# Fitting an antibody to an archaeal Lrp/AsnC regulator

The surface this binder covers consists mostly of beta strands, with neighbouring loops and a little of one helix. It belongs to an archaeal transcriptional regulator of the Lrp/AsnC family, and the binder is an antibody Fv.

Target sequence: MMAIGFILITTLPGREQEVRDKLDKIKLVTSRWMLFGEYDLLARVHSDDEFSLTKCIVEEIRPIDGIADTKTLLGAEI

Starting design: VH: QVQLQESGPGLVKPSQTLSLTCSFSGFSLSSSFYGVGWIRQPSGKGLEWLAHILFLNLLSYNPSLKSRLTISKDTSKNQVSLKITSVTAADTAVYFCARSNLWSDAEASWGQGTLVTVSS VL: DIQMTQSTSSLSASVGDRVTITCRASQSVKPMLNWYQQKPGKAVKLLIYWITKLQSGVPSRFSGSGSGTDYTLTISSLQQEDFATYFCQQSRQNNPTFGQGTKLEIK

All structures and outcomes here are inferred from computer predictions rather than measured. Numbering runs sequentially along each chain and follows no antibody scheme. The starting design has no reliably predicted position on the target, and each variant is built from, and compared with, the best design so far.

## 1. Light-chain S91T

Problem: For binding, is light-chain S91T one to keep or toss?

Solution: Either; predicted binding is about the same. The threonine adds a methyl group in CDR-L3 but only grazes target S31 and R44. Serine stays.

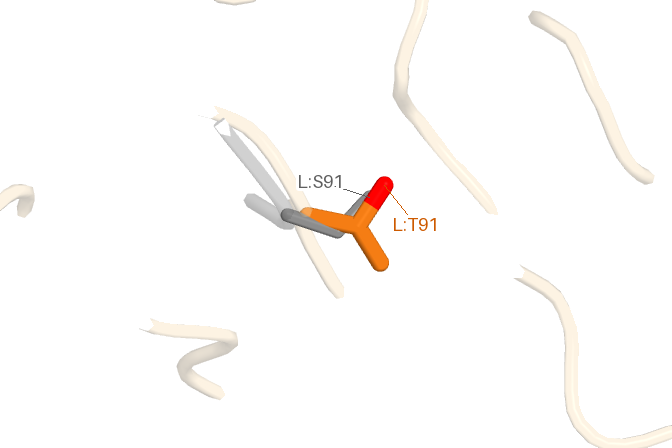
Light-chain S91T, with the old side chain gray and the new one orange; target residues, blue in close-ups, are too distant to appear here. Only one of the repeated predictions is pictured each time, with dashes for its possible hydrogen bonds; the discussion ignores those that don't recur across predictions.

## 2. Heavy-chain L54I, L102V and S104N

Problem: Do heavy-chain L54I, L102V and S104N make a gain-of-binding variant?

Solution: No, it is predicted to lose binding. Leucines in CDR-H2 and CDR-H3 become beta-branched residues, and a CDR-H3 serine becomes an amide. Neither design docks reliably, so contacts cannot explain the loss.

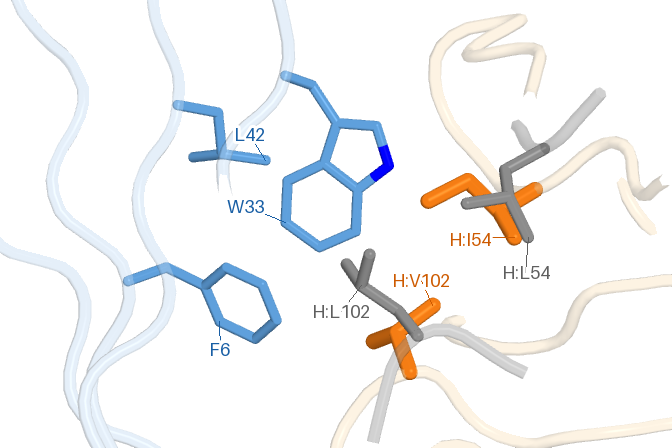
Heavy-chain L102V and L54I beside target F6, W33 and L42.

## 3. Light-chain R92T and Q93E

Problem: After light-chain R92T and Q93E, does the binder attach better?

Solution: No, it is expected to attach less well. CDR-L3 loses a positive charge and gains a negative one, but without a trustworthy model of the complex, the cause remains open.

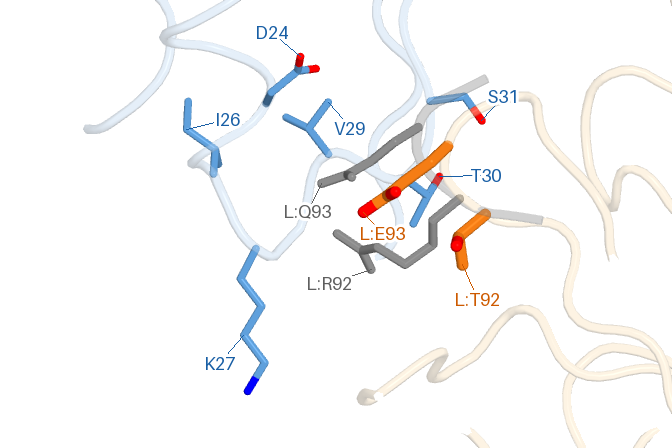
Light-chain R92T and Q93E near target D24, K27, T30 and S31.

## 4. Heavy-chain S104L and light-chain N94T

Problem: Would heavy-chain S104L with light-chain N94T make binding worse or better?

Solution: Better, by prediction, and both are carried forward. The binder now settles into a defined position. In CDR-L3, light-chain T94 pairs backbones with target R32, makes further hydrogen bonds to that arginine and the backbone of target M34, and rests against target W33 and M34. Threonine's hydroxyl and methyl plausibly suit this mixed surface. Heavy-chain L104 finds no lasting contact, though neither mutation is tested alone.

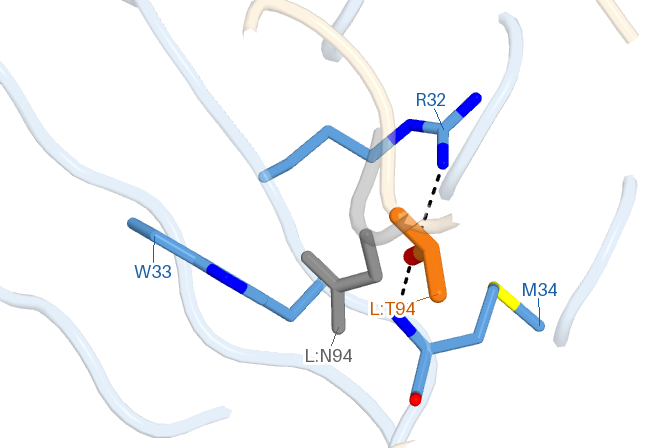
Light-chain N94T with target R32, W33 and M34, the old binder laid onto the new pose.

## 5. Light-chain R92F

Problem: Is light-chain R92F favourable or unfavourable for binding?

Solution: Favourable in the model, so it joins the best design so far. The arginine hydrogen-bonds to the backbone of target D24, V29 and T30. Phenylalanine instead lies against target D24 and R32, with its backbone bonding to R32. The ring's packing apparently outweighs the lost bonds, even as light-chain Q93 and T94 each give up a contact with target R32.

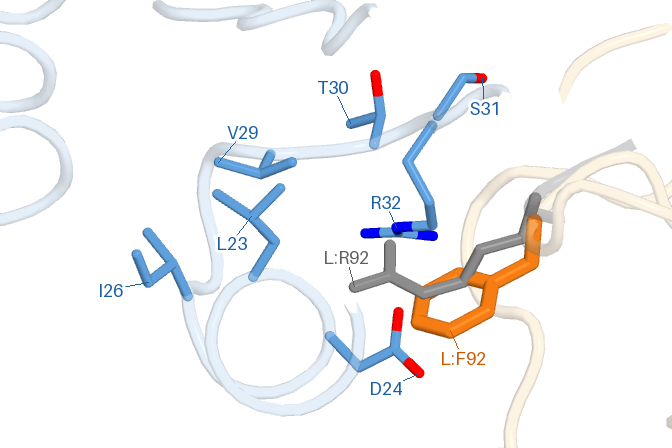
Light-chain R92F among target D24, V29, T30 and R32.

## 6. Light-chain M32E, Q93T and T94N

Problem: Gain, loss or no change from light-chain M32E, Q93T and T94N?

Solution: A large predicted loss. In CDR-L1, light-chain E32 trades packing against target T30 for a salt bridge to target R44 and a hydrogen bond to target H46. Light-chain T93 loses the bond to target D24, and light-chain N94 bonds to the backbone of target R32 instead of resting on W33 and M34. Heavy-chain S60 and light-chain F92 also lose hydrogen bonds. Disruption of CDR-L3 may outweigh the new charge pair.

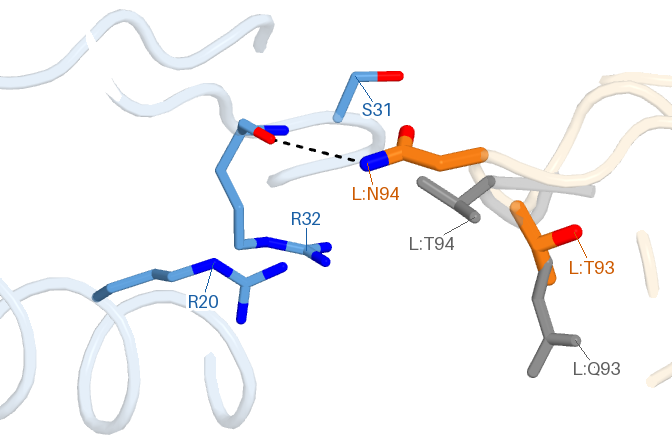
Light-chain T94N and Q93T with target R20, S31 and R32, the old binder superimposed on the new pose.

## 7. Light-chain T94I

Problem: Keep or toss light-chain T94I?

Solution: Toss; computed binding worsens sharply. The threonine sits against target W33 and M34, whereas with isoleucine the binder has no dependable placement. Both residues are beta-branched, so the missing hydroxyl or the extra bulk is the likely cause.

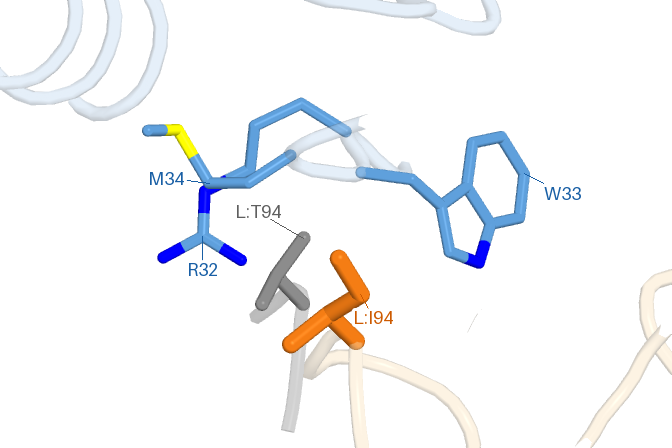
Light-chain T94I beside target R32, W33 and M34.

## 8. Heavy-chain W103A

Problem: Should heavy-chain W103A count as a gain-of-binding variant?

Solution: No, predicted binding falls steeply. This CDR-H3 tryptophan spreads over target I4, F6, G75 and E77 while its backbone bonds to target R44. Alanine cannot cover that area, and the complex becomes uncertain, suggesting that the broad indole ring is an anchor.

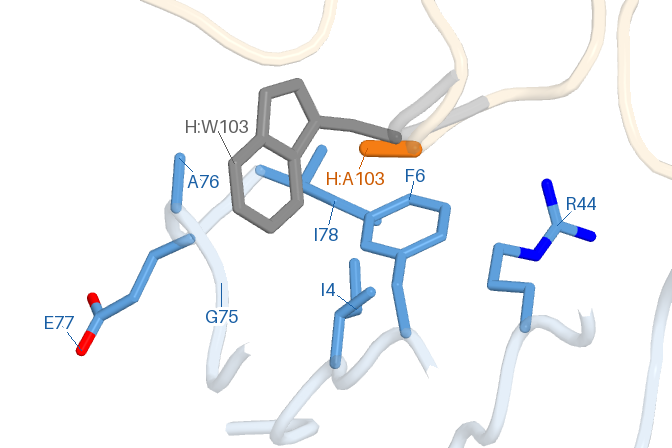
Heavy-chain W103A with target I4, F6, R44 and G75 through I78.

## 9. Heavy-chain L54V and Y61D

Problem: Does the binder hold the target better after heavy-chain L54V and Y61D?

Solution: No, its modelled hold is far weaker. In CDR-H2, the leucine touches target W33 and the tyrosine touches target F36. With a shorter side chain at one site and a charge at the other, no clear docking emerges. Either mutation could spoil the hydrophobic packing.

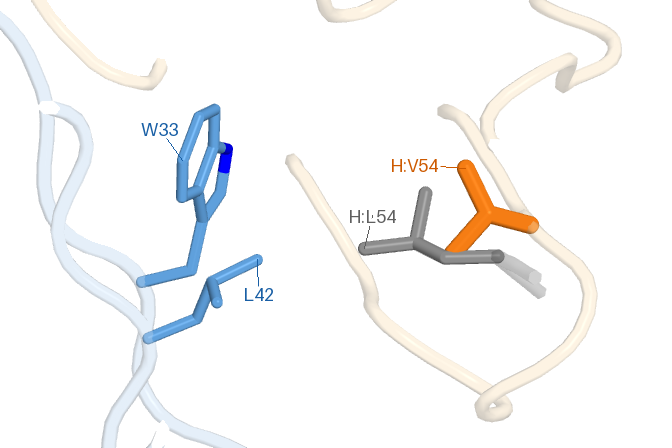
Heavy-chain L54V near target W33 and L42.

## 10. Heavy-chain L102F, light-chain W50H and F92D

Problem: Hypothetically, would heavy-chain L102F with light-chain W50H and F92D make binding worse or better?

Solution: Far worse, as predicted. Heavy-chain F102 preserves leucine's contacts with target F6, W33 and R44. However, light-chain H50 in CDR-L2 only brushes target H46, where tryptophan packs, and light-chain D92 gives up the ring's hold on target D24 and R32. Contacts shift elsewhere, including a new salt bridge from heavy-chain D105 to target R44. Lost light-chain packing is a plausible cause, though it is not isolated.

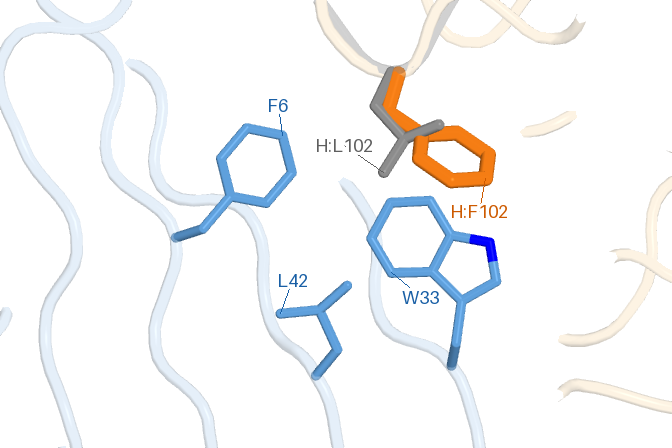
Heavy-chain L102F with target F6, W33 and L42.

## 11. Heavy-chain D105Y and light-chain F92Y

Problem: Are heavy-chain D105Y and light-chain F92Y together favourable or unfavourable?

Solution: Strongly unfavourable for computed binding. Beforehand, the CDR-H3 aspartate bonds to target S31 and touches W33, while the phenylalanine meets target D24 and R32. Afterwards, the binder cannot be placed with confidence. Either tyrosine may crowd its site.

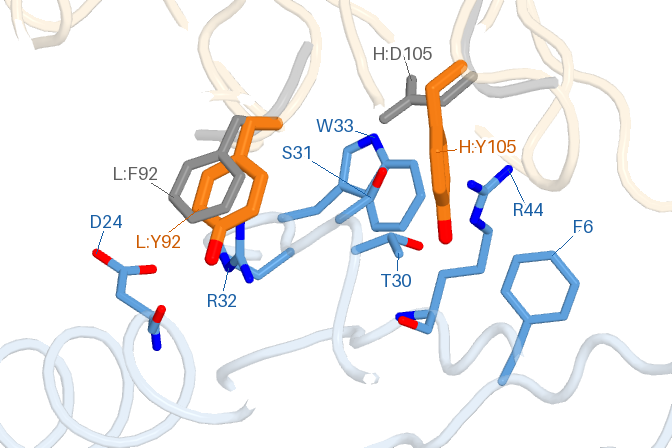
Light-chain F92Y and heavy-chain D105Y near target D24, S31, R32 and W33, the variant laid onto the earlier design's pose.

## 12. Light-chain F92M

Problem: Does light-chain F92M bring a gain, a loss or no change?

Solution: A loss of predicted binding. The backbone hydrogen bond to target R32 survives, but packing against target D24 and R32 disappears. Flexible methionine seems a poor substitute for a flat, rigid ring, although both are hydrophobic.

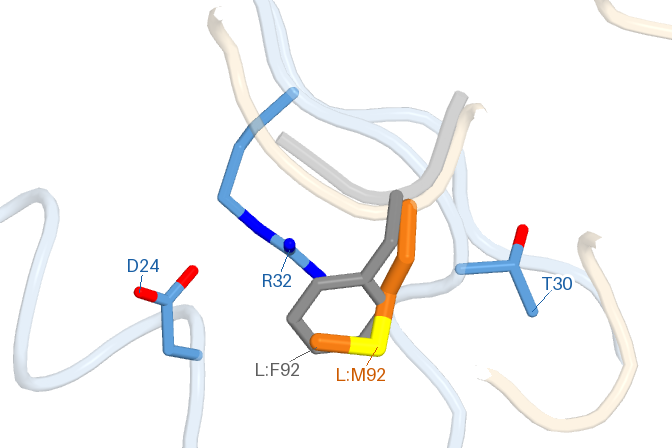
Light-chain F92M beside target D24, T30 and R32.

## 13. Heavy-chain H52V and L102D, light-chain W50K

Problem: Heavy-chain H52V and L102D with light-chain W50K: keep or toss?

Solution: Toss; modelled binding is much worse. The CDR-H2 histidine only skims target W33, but the leucine nestles against target F6 and W33, and the tryptophan against target H46. The variant has no settled position, perhaps because burying charges at those two packing sites is costly.

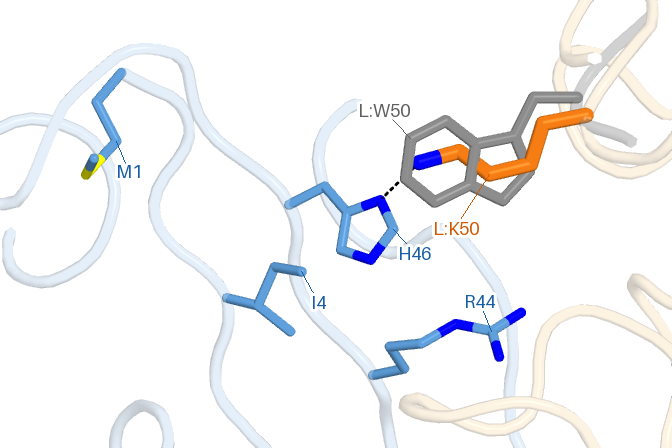
Light-chain W50K with target M1, I4, R44 and H46.

## 14. Heavy-chain D105A, light-chain P31E and S91A

Problem: Is heavy-chain D105A with light-chain P31E and S91A a gain-of-binding variant?

Solution: Yes, the predicted gain is large, and all three are kept. Their own contacts do not explain it. Heavy-chain A105 hardly reaches target S31, giving up aspartate's hydrogen bond and packing. Light-chain E31 loses proline's contact with target T30, and light-chain A91 retains the backbone bond to target S31.

Nearby, light-chain K30 gains hydrogen bonds to the backbone of target D24, I26 and V29, while light-chain F92 slips off the target R32 side chain. Removing proline may let CDR-L1 reposition its lysine, or removing aspartate may avoid burying a charge.

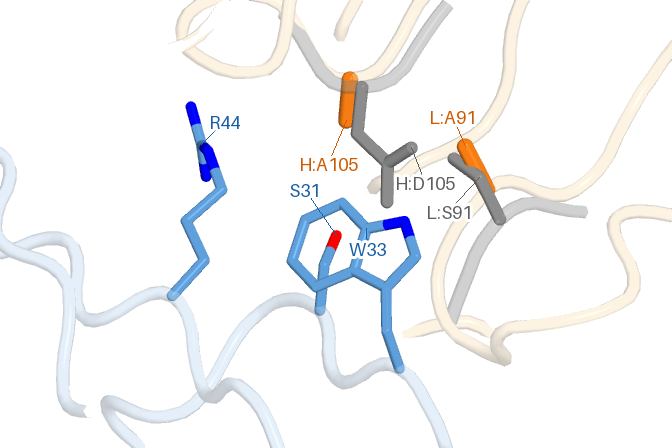
Heavy-chain D105A and light-chain S91A near target S31, W33 and R44.

## 15. Heavy-chain S60D and Y61E, light-chain F92R

Problem: Does the binder attach better with heavy-chain S60D and Y61E plus light-chain F92R?

Solution: No, it is expected to attach far less well. Heavy-chain D60 bonds to target W33 instead of the M34 backbone. Target F36 loses both the tyrosine's packing and its backbone pairing with heavy-chain L59. Light-chain R92 contacts target T30 but lacks phenylalanine's contacts with target D24 and R32. Despite some new contacts elsewhere, the two acids may loosen CDR-H2 from a hydrophobic patch, and the arginine may add to the loss.

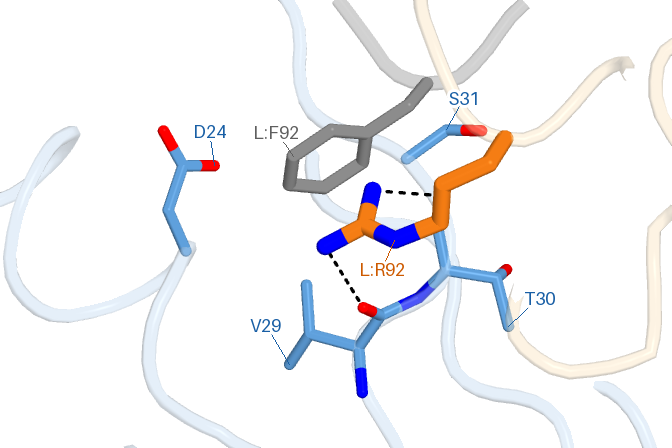
Light-chain F92R among target D24, V29, T30 and S31.

## 16. Heavy-chain L102V

Problem: Would heavy-chain L102V alone make binding worse or better?

Solution: Worse, in the prediction. Valine still touches target F6 and W33, but the backbone bond to target R44 is gone. Heavy-chain F33 also parts from target L73, and light-chain W50 from target I4. The shorter, beta-branched side chain may shift how the binder sits.

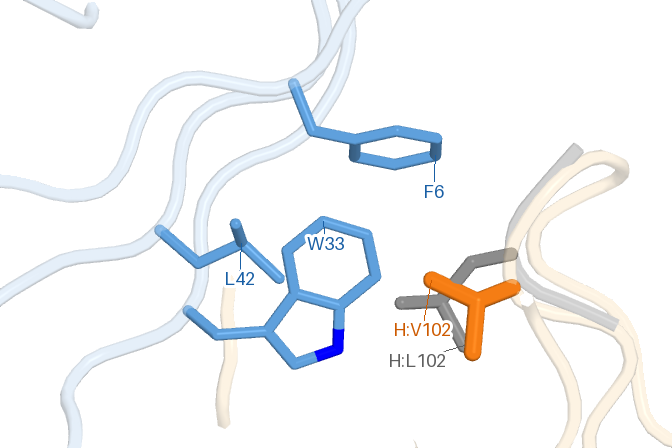
Heavy-chain L102V beside target F6, W33 and L42.

## 17. Light-chain M32S

Problem: Is light-chain M32S favourable or unfavourable?

Solution: Favourable for predicted binding, and it is kept. Methionine simply leans on target T30, whereas serine hydrogen-bonds to that residue's backbone and to target S31. Light-chain K30 and E31 now touch target T30, and the glutamate forms a salt bridge with target R44, although light-chain T94 loses some contact with target R32 and W33. A small polar residue probably lets CDR-L1 draw closer.

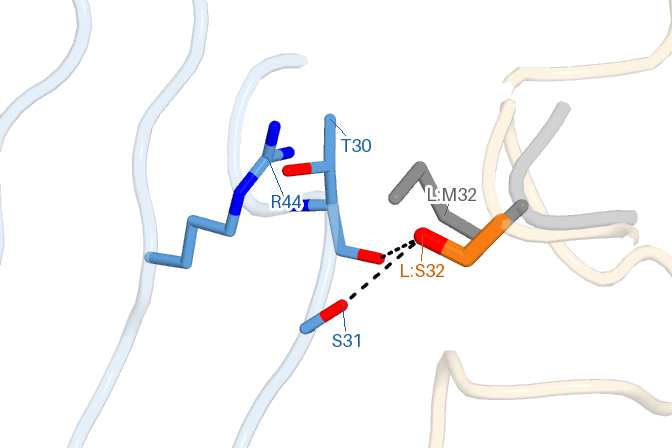
Light-chain M32S with target T30, S31 and R44.

## What does this target want from a binder?

The best design overall is variant 17, carrying heavy-chain S104L and D105A with light-chain P31E, M32S, S91A, R92F and N94T. Its interface is confidently modelled, and its predicted binding is far better than the starting design's.

Final design: VH: QVQLQESGPGLVKPSQTLSLTCSFSGFSLSSSFYGVGWIRQPSGKGLEWLAHILFLNLLSYNPSLKSRLTISKDTSKNQVSLKITSVTAADTAVYFCARSNLWLAAEASWGQGTLVTVSS VL: DIQMTQSTSSLSASVGDRVTITCRASQSVKESLNWYQQKPGKAVKLLIYWITKLQSGVPSRFSGSGSGTDYTLTISSLQQEDFATYFCQQAFQTNPTFGQGTKLEIK

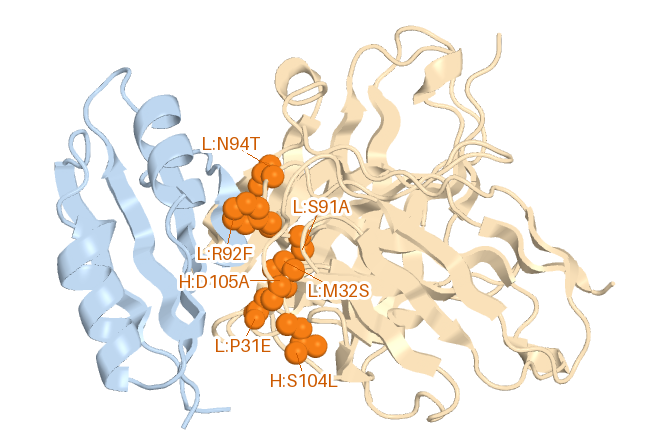
The final complex, with the target pale blue, the binder pale orange and side chains that differ from the start as orange spheres.

On the heavy chain, the predictions favor hydrophobic coverage: tryptophan at 103 over target I4 and F6, and leucine at 102 against target F6 and W33, both bonding through their backbones to target R44. Heavy-chain L54, S60 and Y61 follow the target from W33 to F36, and light-chain W50 covers target H46, though these four are tested only in combinations.

On the light chain, they favor hydrogen bonding along the target from D24 to M34, with lysine at 30, serine at 32 and threonine at 94, plus phenylalanine's ring at 92. Glutamate at light-chain 31 and alanines at light-chain 91 and heavy-chain 105 are supported as a group.

The predictions argue against shrinking heavy-chain L102 or W103, and against methionine at light-chain 92 or isoleucine at light-chain 94. Combinations that put charges at heavy-chain 61 or 102, or light-chain 50 or 92, also fare badly, and a new salt bridge does not appear to repay widespread loss of packing.